Mutations in a nanobody designed against a Sel1 repeat protein

The target is a Sel1 repeat family protein from Halieaceae, possibly a single domain of it.

Target sequence: MKITTELSQGIRAFNKRHYEEAFRLLEPLAEAGELRAQLILARLYYAGNGVEKSDSRYHYWLQKSADSGDKSSRARVKKLHRQGKLS

Starting nanobody, numbered sequentially along the chain: QVQLVESGGGLVQPGGSLRLSCAASGSTSSIISMGWYRQAPGKQRELVAHISVDDITVYADSVKGRFTISRDNAKNTVYLQMNSLKPEDTAVYYCNERPYYRLPSGYYGPYGADSWGQGTQVTVSS

Computed backbone of the complex, before any changes:
Amino acid sequence: MKITTELSQGIRAFNKRHYEEAFRLLEPLAEAGELRAQLILARLYYAGNGVEKSDSRYHYWLQKSADSGDKSSRARVKKLHRQGKLS
Amino acid sequence: QVQLVESGGGLVQPGGSLRLSCAASGSTSSIISMGWYRQAPGKQRELVAHISVDDITVYADSVKGRFTISRDNAKNTVYLQMNSLKPEDTAVYYCNERPYYRLPSGYYGPYGADSWGQGTQVTVSS
């Protein structure tokens, strides 16, 4: 398994604004539970960078990040629930 | 539209094996990722195994080395070979399909919504 190498490549692509490449490299890692990949996917869907903008997929990855222990994501999920934006 | 039909679940003793199958029909894209998720009572649905559009496989840590995901693109079917089953593997197992389209760059972008099967029960009990 080369998770740290591929994660670094995906983060680097994201930082270079090569969003389609970042998505390709990071999507499998996010599915595997890698928090940093999950956070980046959420940002990509929120902004529509490299993927079509999608609030539903943004919320999905935000929830997965919260489940993976990210406190900022937990707070945002709670705020979205209070606003009625999560189903 | 898209229909996912799981089969292969059942009751098995610890240490046993099962093979789950999921056949997709009505898919709107030939470019898809597929996966298996599971949900035990009182728990959130969690990934078990996923196979990407590029045939990259990922597994939950709890099943790595025991489960193998594979697919037959000609049949739009994904499989999960489950070996060395433990009571902790008891759950409803769901099949997932995510459609993609080819971007001008040559990369793939997801579109629409994921499709889910109805689930198949796997029970590991002595």

Every structure and every statement about binding here comes from computation, not from measurement.

The first mutant, Y107F, is inferior to the starting sequence by the score. Tyr107, in the binder's CDR3, lies against Glu20, Glu21 and Arg24 of the target, whereas the phenylalanine mutant cannot be placed reliably. The hydroxyl may suit this charged patch, but no hydrogen bond is modelled for it.

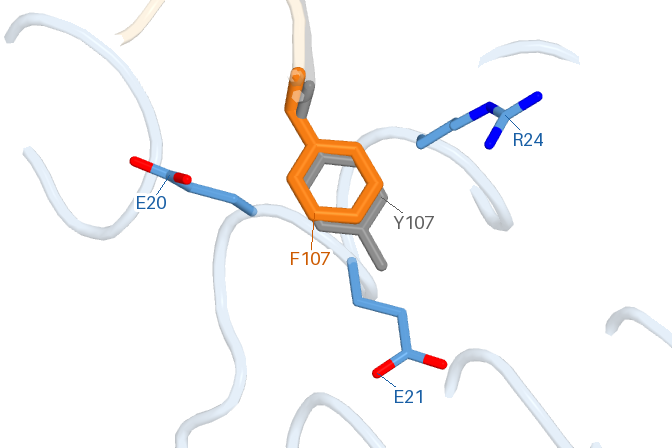
Y107F with target Glu20, Glu21 and Arg24, showing the old side chain in gray, the new one in orange and target residues in blue. Here and below, any dashes link polar atoms that lie close in one sampled model; the discussion ignores those that don't recur across predictions.

H50Y gives a predicted gain and becomes the parent sequence, the best design so far and the basis for further mutation. Histidine and tyrosine at this CDR2 position both rest against target Glu31. The larger ring may cover the helix surface better, although the unchanged contact does not itself explain the gain.

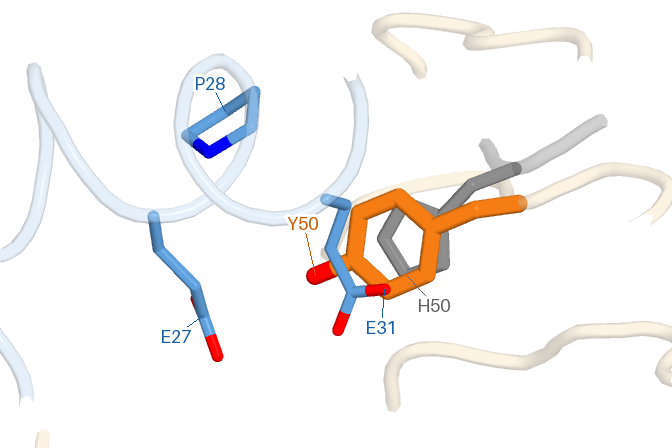
H50Y with target Glu27, Pro28 and Glu31.

Y107I+P110D is superior by the score, and both CDR3 mutations are carried forward. The binder shifts on the target. Ile107 keeps the contact with target Glu20 but exchanges Glu21 and Arg24 for the loop residues Gly50 and Val51. Pro110 lies against target Phe23, Tyr45 and Val51, whereas its replacement, Asp110, forms a salt bridge with Arg57. Binder Tyr50 now packs and hydrogen bonds with target Glu27, and binder Leu47 reaches Ala32.

The shift costs the hydrogen bond from binder Tyr37 to target Glu31, along with the salt bridges from binder Asp54 to Arg24 and binder Arg98 to Glu27. An aliphatic group beside a valine and an acid beside an arginine are both plausible matches, but neither mutation can be credited separately.

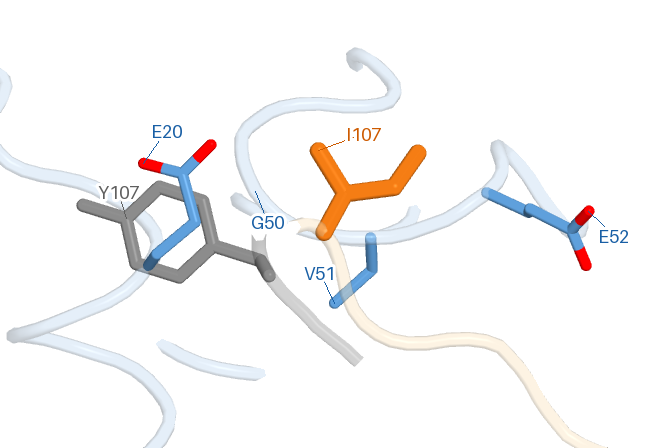
Y107I with target Glu20, Gly50, Val51 and Glu52, the old binder superimposed on the new pose.

With I56K+P99W, predicted binding is much weaker. In the parent sequence, Ile56 of CDR2 covers target Arg24, Leu25 and Pro28, while Pro99 of CDR3 only grazes target Arg57. The mutant has no dependable binding mode. Lysine brings a positive charge to a partly nonpolar patch beside an arginine, and tryptophan replaces a small, rigid loop residue, so either could be responsible.

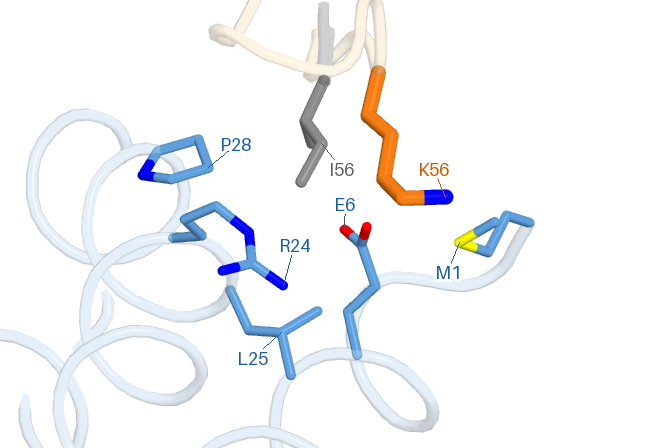
I56K with target Met1, Glu6, Arg24, Leu25 and Pro28.

G106R produces a large predicted loss. Gly106 of CDR3 makes only marginal contact with target Glu20. Arginine might be expected to pair with that acid, yet no reliable complex emerges, which suggests that the loop needs the small size or backbone freedom of glycine.

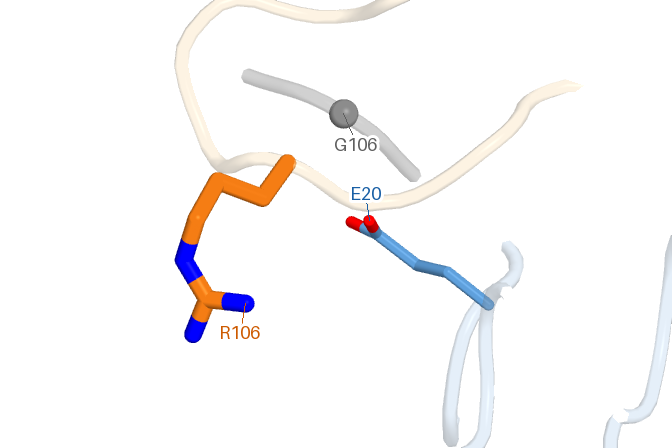
G106R with target Glu20.

Y50R is inferior to the parent sequence by the score. Binder Tyr50 hydrogen bonds to target Glu27 and spans Glu27, Pro28 and Glu31, but arginine retains only the packing on Glu31. Elsewhere, binder Ile32 gains contact with target Phe23, Ser33 bonds to Glu27 and Ser52 meets Pro28. Binder Ile56 and Val58 lose Arg24 and Pro28, respectively, and Asp114 loses its salt bridge to Arg57. A broad ring with a hydroxyl appears to suit this acidic helix better than a flexible positive side chain.

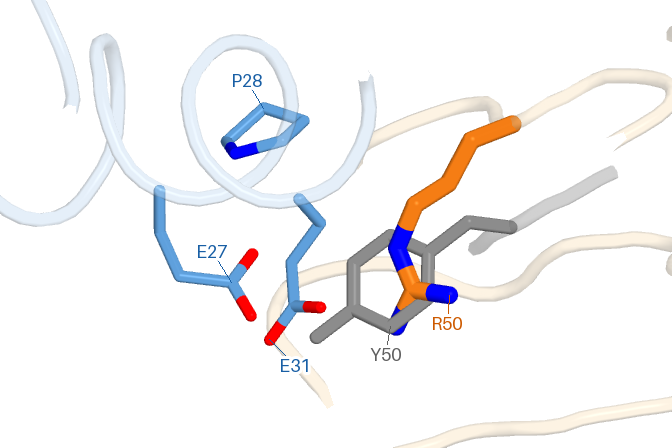
Y50R with target Glu27, Pro28 and Glu31.

Predicted binding falls sharply with Y100L. Tyr100 of CDR3 sits against target Phe23 and Glu27, and with leucine the binder's position becomes uncertain. Leucine is hydrophobic but offers neither an aromatic face for the phenylalanine nor a hydroxyl for the glutamate, and either may matter.

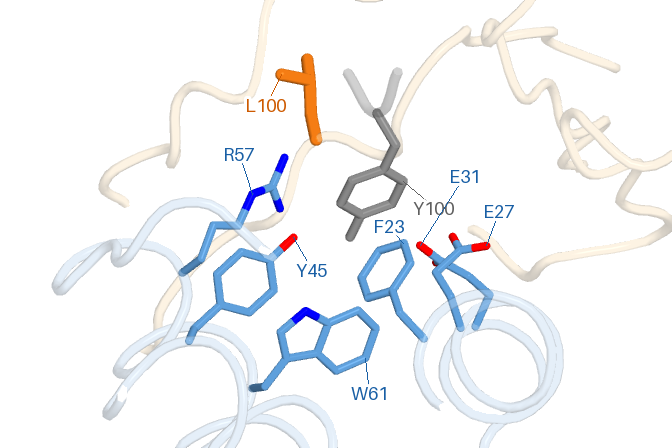
Y100L on the parent pose, with target Phe23, Glu27, Glu31, Tyr45, Arg57 and Trp61.

G106Y is far inferior by the score. The glycine's light contact with target Glu20 gives way to a complex that cannot be modelled with confidence. Since a neutral ring fares as poorly as arginine, charge alone is unlikely to be the cause.

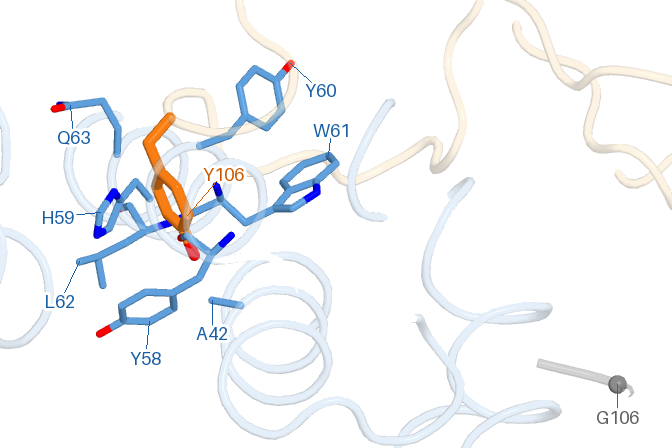
G106Y on the parent pose, with target Ala42, Tyr58, His59, Tyr60, Trp61, Leu62 and Gln63.

For D54V, the result is a large predicted loss. Asp54 of CDR2 rests on target Arg24, and the valine mutant finds no well-defined position. Although the parent sequence shows no salt bridge here, an acid probably suits the neighboring arginine better than a branched hydrocarbon does.

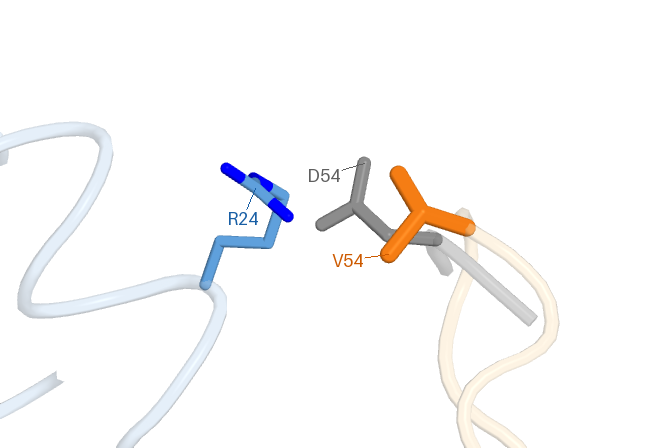
D54V on the parent pose, with target Arg24.

G106P makes predicted binding much weaker. In place of the glycine that brushes target Glu20, proline yields no trustworthy arrangement. Proline is compact but restricts the backbone, so the result is consistent with CDR3 needing a conformation that glycine adopts most easily.

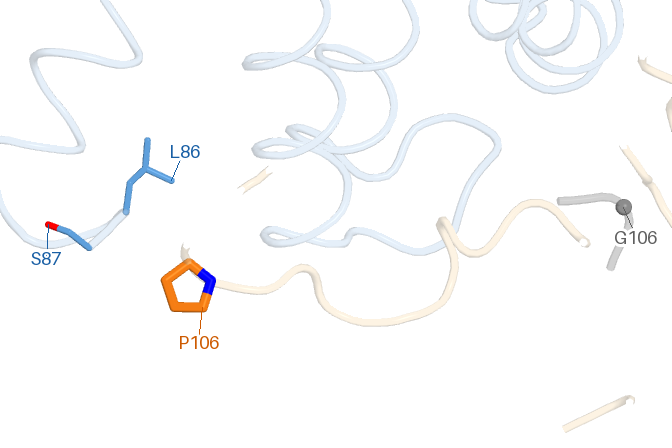
G106P on the parent pose, with target Leu86 and Ser87.

S52V scores far below the parent sequence. Ser52 of CDR2 lies just within reach of target Glu27 and Pro28, and the valine mutant cannot be positioned reliably. Branching may crowd this spot, or the hydroxyl may support the loop, but such faint contacts do not settle the question.

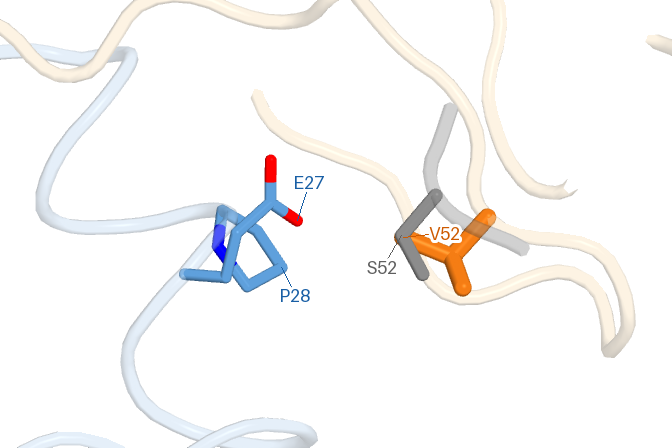
S52V on the parent pose, with target Glu27 and Pro28.

A large predicted loss follows G109D. Gly109 of CDR3 skims target Glu52, and no convincing complex forms with aspartate. Repulsion between the acids is possible, as is a change in loop shape once glycine is removed.

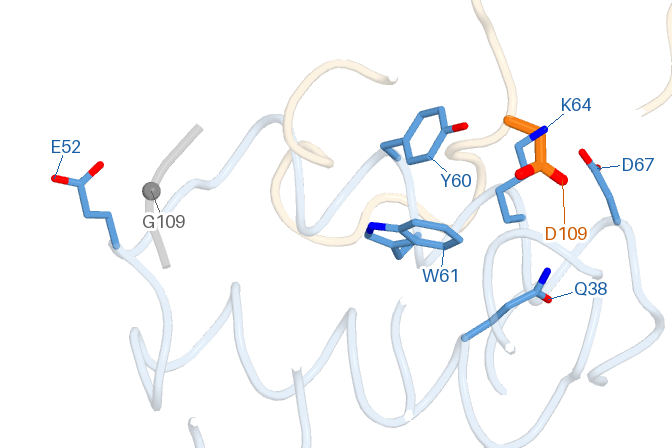
G109D on the parent pose, with target Gln38, Glu52, Tyr60, Trp61, Lys64 and Asp67.

I56L leaves predicted binding essentially unchanged and is not retained. Leucine covers target Arg24, Leu25 and Pro28 just as isoleucine does. This patch seems to accept an aliphatic side chain of that size with either branching pattern.

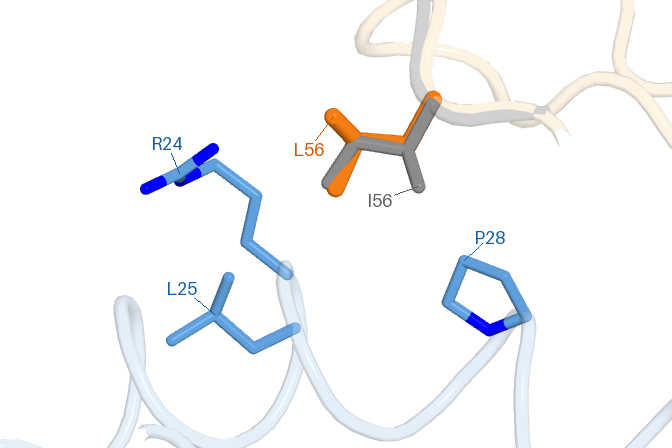
I56L with target Arg24, Leu25 and Pro28.

I32N is superior by the score and becomes the new parent sequence. Neither isoleucine nor asparagine at this CDR1 position holds a steady contact with the target. However, the adjacent binder Ser33 gains a hydrogen bond to target Glu27, and the framework residues Tyr37 and Leu47 regain their hydrogen bond and packing, respectively, with Glu31. Binder Ile56 loses contact with Arg24. The benefit is presumably indirect, perhaps through the way CDR1 settles beside the acidic helix.

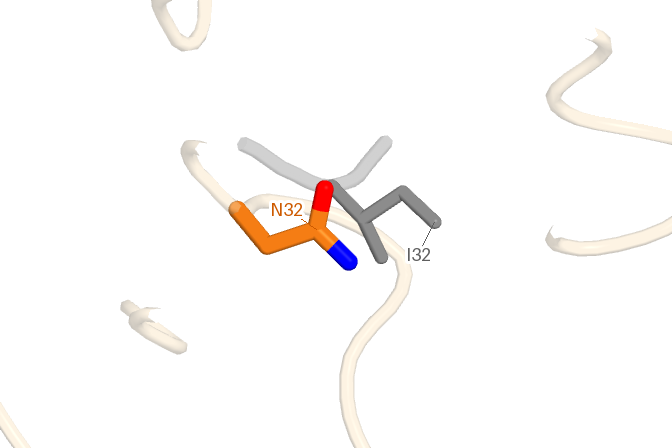
I32N, with no target residue near enough to be drawn.

With G109F, predicted binding is weaker. Where glycine only approaches target Glu52, phenylalanine lies against Phe23 and Glu27 and makes a backbone hydrogen bond to Arg57. The binder shifts, bringing its Tyr100 into a hydrogen bond with target Arg24, its Ser105 against Glu52 and its Ile107 against Phe23. Binder Arg98 also moves away from the like charge of target Arg57. However, binder Ser33 and Tyr100 both lose their hydrogen bonds to Glu27, and the new contacts apparently do not compensate for the rearrangement.

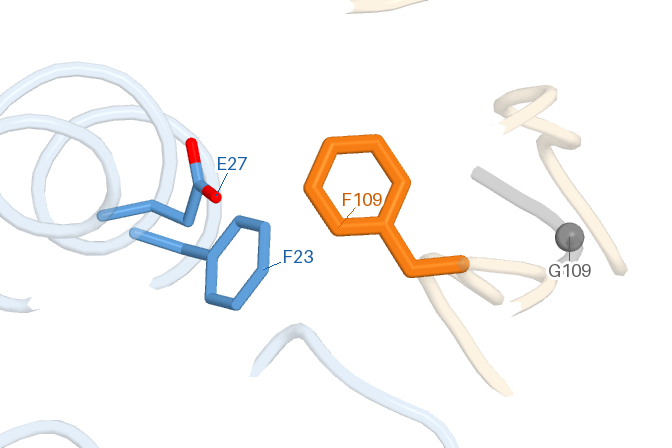
G109F with target Phe23 and Glu27, the old binder superimposed on the new pose.

G106F brings a large predicted loss. The slight contact of glycine with target Glu20 is again replaced by an unresolved binding mode. Charged, aromatic and cyclic replacements all behave this way, pointing to a structural role for binder Gly106.

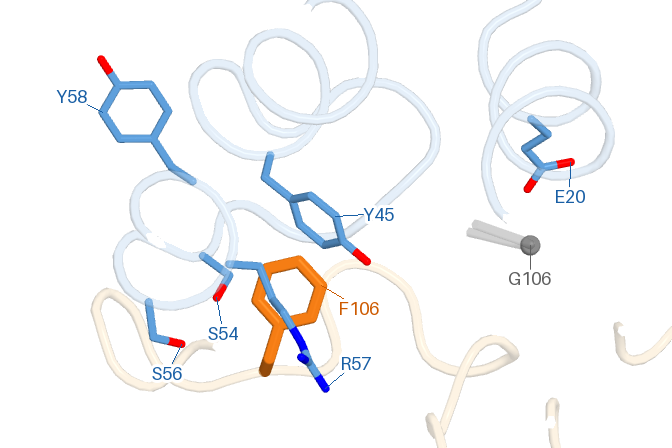
G106F on the parent pose, with target Glu20, Tyr45, Ser54, Ser56, Arg57 and Tyr58.

Y50R+G112S is far inferior to the parent sequence by the score. It removes binder Tyr50, with its hydrogen bond to target Glu27 and its coverage of Glu27, Pro28 and Glu31, and replaces CDR3 Gly112, which lightly touches target Ser56 and Arg57. No reliable complex results. Y50R alone is unfavorable in the earlier background, but the contribution of G112S is not isolated.

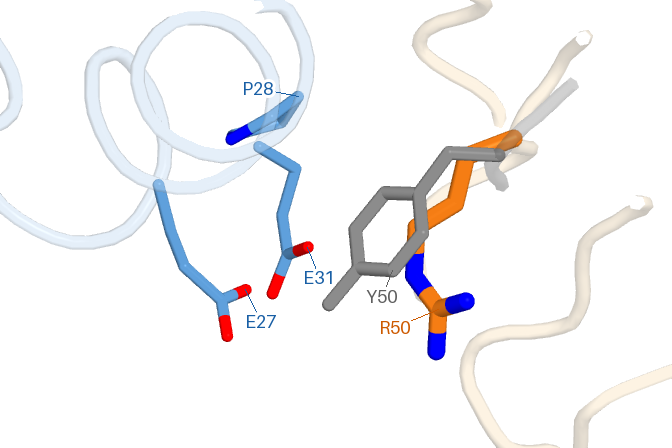
Y50R in the double mutant, with target Glu27, Pro28 and Glu31.

Predicted binding is much weaker for G109L. Like phenylalanine, leucine trades the faint contact with target Glu52 for packing on Phe23 and Glu27 and a backbone hydrogen bond to Arg57. Binder Ile56 reaches target Glu6 and binder Arg98 leaves the vicinity of Arg57, but hydrogen bonds from binder Ser33 to Glu27 and binder Tyr101 to Glu52 disappear. With acidic, aromatic and aliphatic replacements all inferior, glycine probably preserves a loop shape that serves its neighbors.

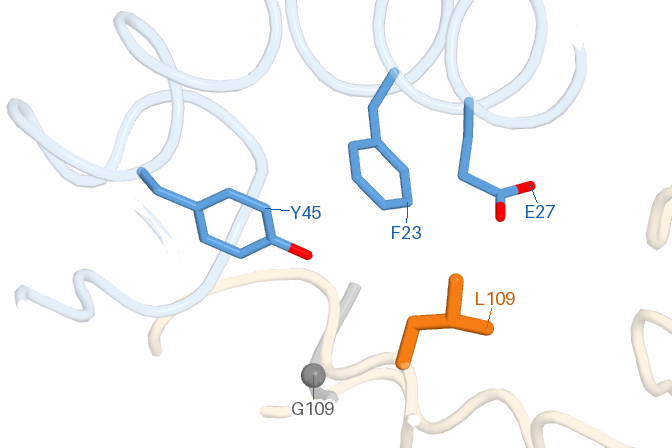
G109L with target Phe23, Glu27 and Tyr45, the old binder superimposed on the new pose.

A113D results in a predicted loss. Ala113 of CDR3 is at the edge of contact with target Arg57, but aspartate makes no stable contact despite its complementary charge. Binder Ile56 recovers Arg24, while binder Ser33 loses its bond to Glu27, and Tyr37 and Leu47 lose Glu31. This reverses the contact changes seen with I32N, perhaps because another acid beside binder Asp110 and Asp114 disturbs the loop.

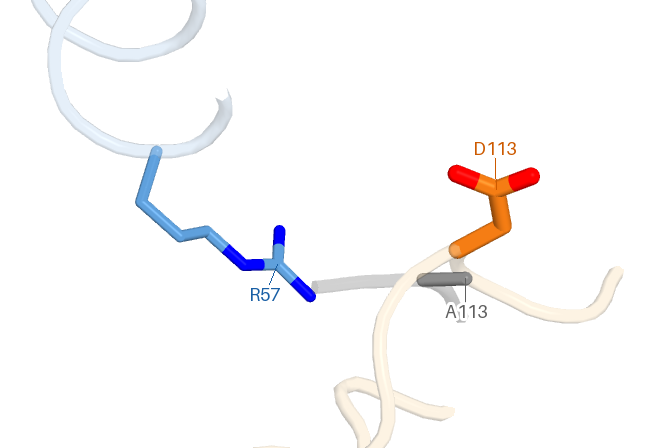
A113D with target Arg57.

The best design carries I32N+H50Y+Y107I+P110D. It is far superior to the starting nanobody by the score, and its interface is predicted with moderate confidence.

Final sequence: QVQLVESGGGLVQPGGSLRLSCAASGSTSSINSMGWYRQAPGKQRELVAYISVDDITVYADSVKGRFTISRDNAKNTVYLQMNSLKPEDTAVYYCNERPYYRLPSGIYGDYGADSWGQGTQVTVSS

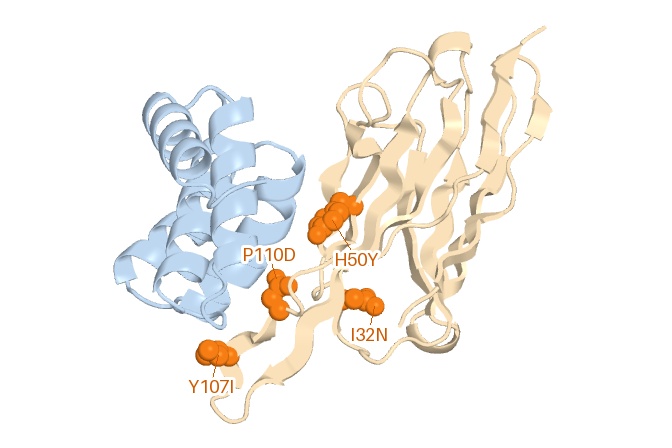
The final complex, with the target in pale blue, the binder in pale orange and side chains that differ from the start as orange spheres.

The predictions favor a binder that meets the target's acidic helix with hydroxyl groups: Ser33, Tyr50 and Tyr100 for target Glu27, and Tyr37, alongside a salt bridge from Arg98, for Glu31. Nonpolar side chains at binder positions 47, 56 and 58 cover target Leu25, Pro28 and Ala32, with isoleucine or leucine serving at 56. Binder Tyr100 and Tyr108 supply aromatic contact with target Phe23, while Ile107 and the backbone of Tyr108 engage the loop from Gly50 to Glu52. The target's arginines are paired with acids, binder Asp54 for Arg24 and Asp110 and Asp114 for Arg57, although Ile107 and Asp110 are tested only together.

The predictions also favor asparagine over isoleucine at binder position 32, serine at 52 and glycine at 106 and 109. They argue against arginine at 50, valine at 52 or 54, leucine at 100 and aspartate at 113, and more generally against adding bulk or charge merely because a residue lies near a possible partner on the target.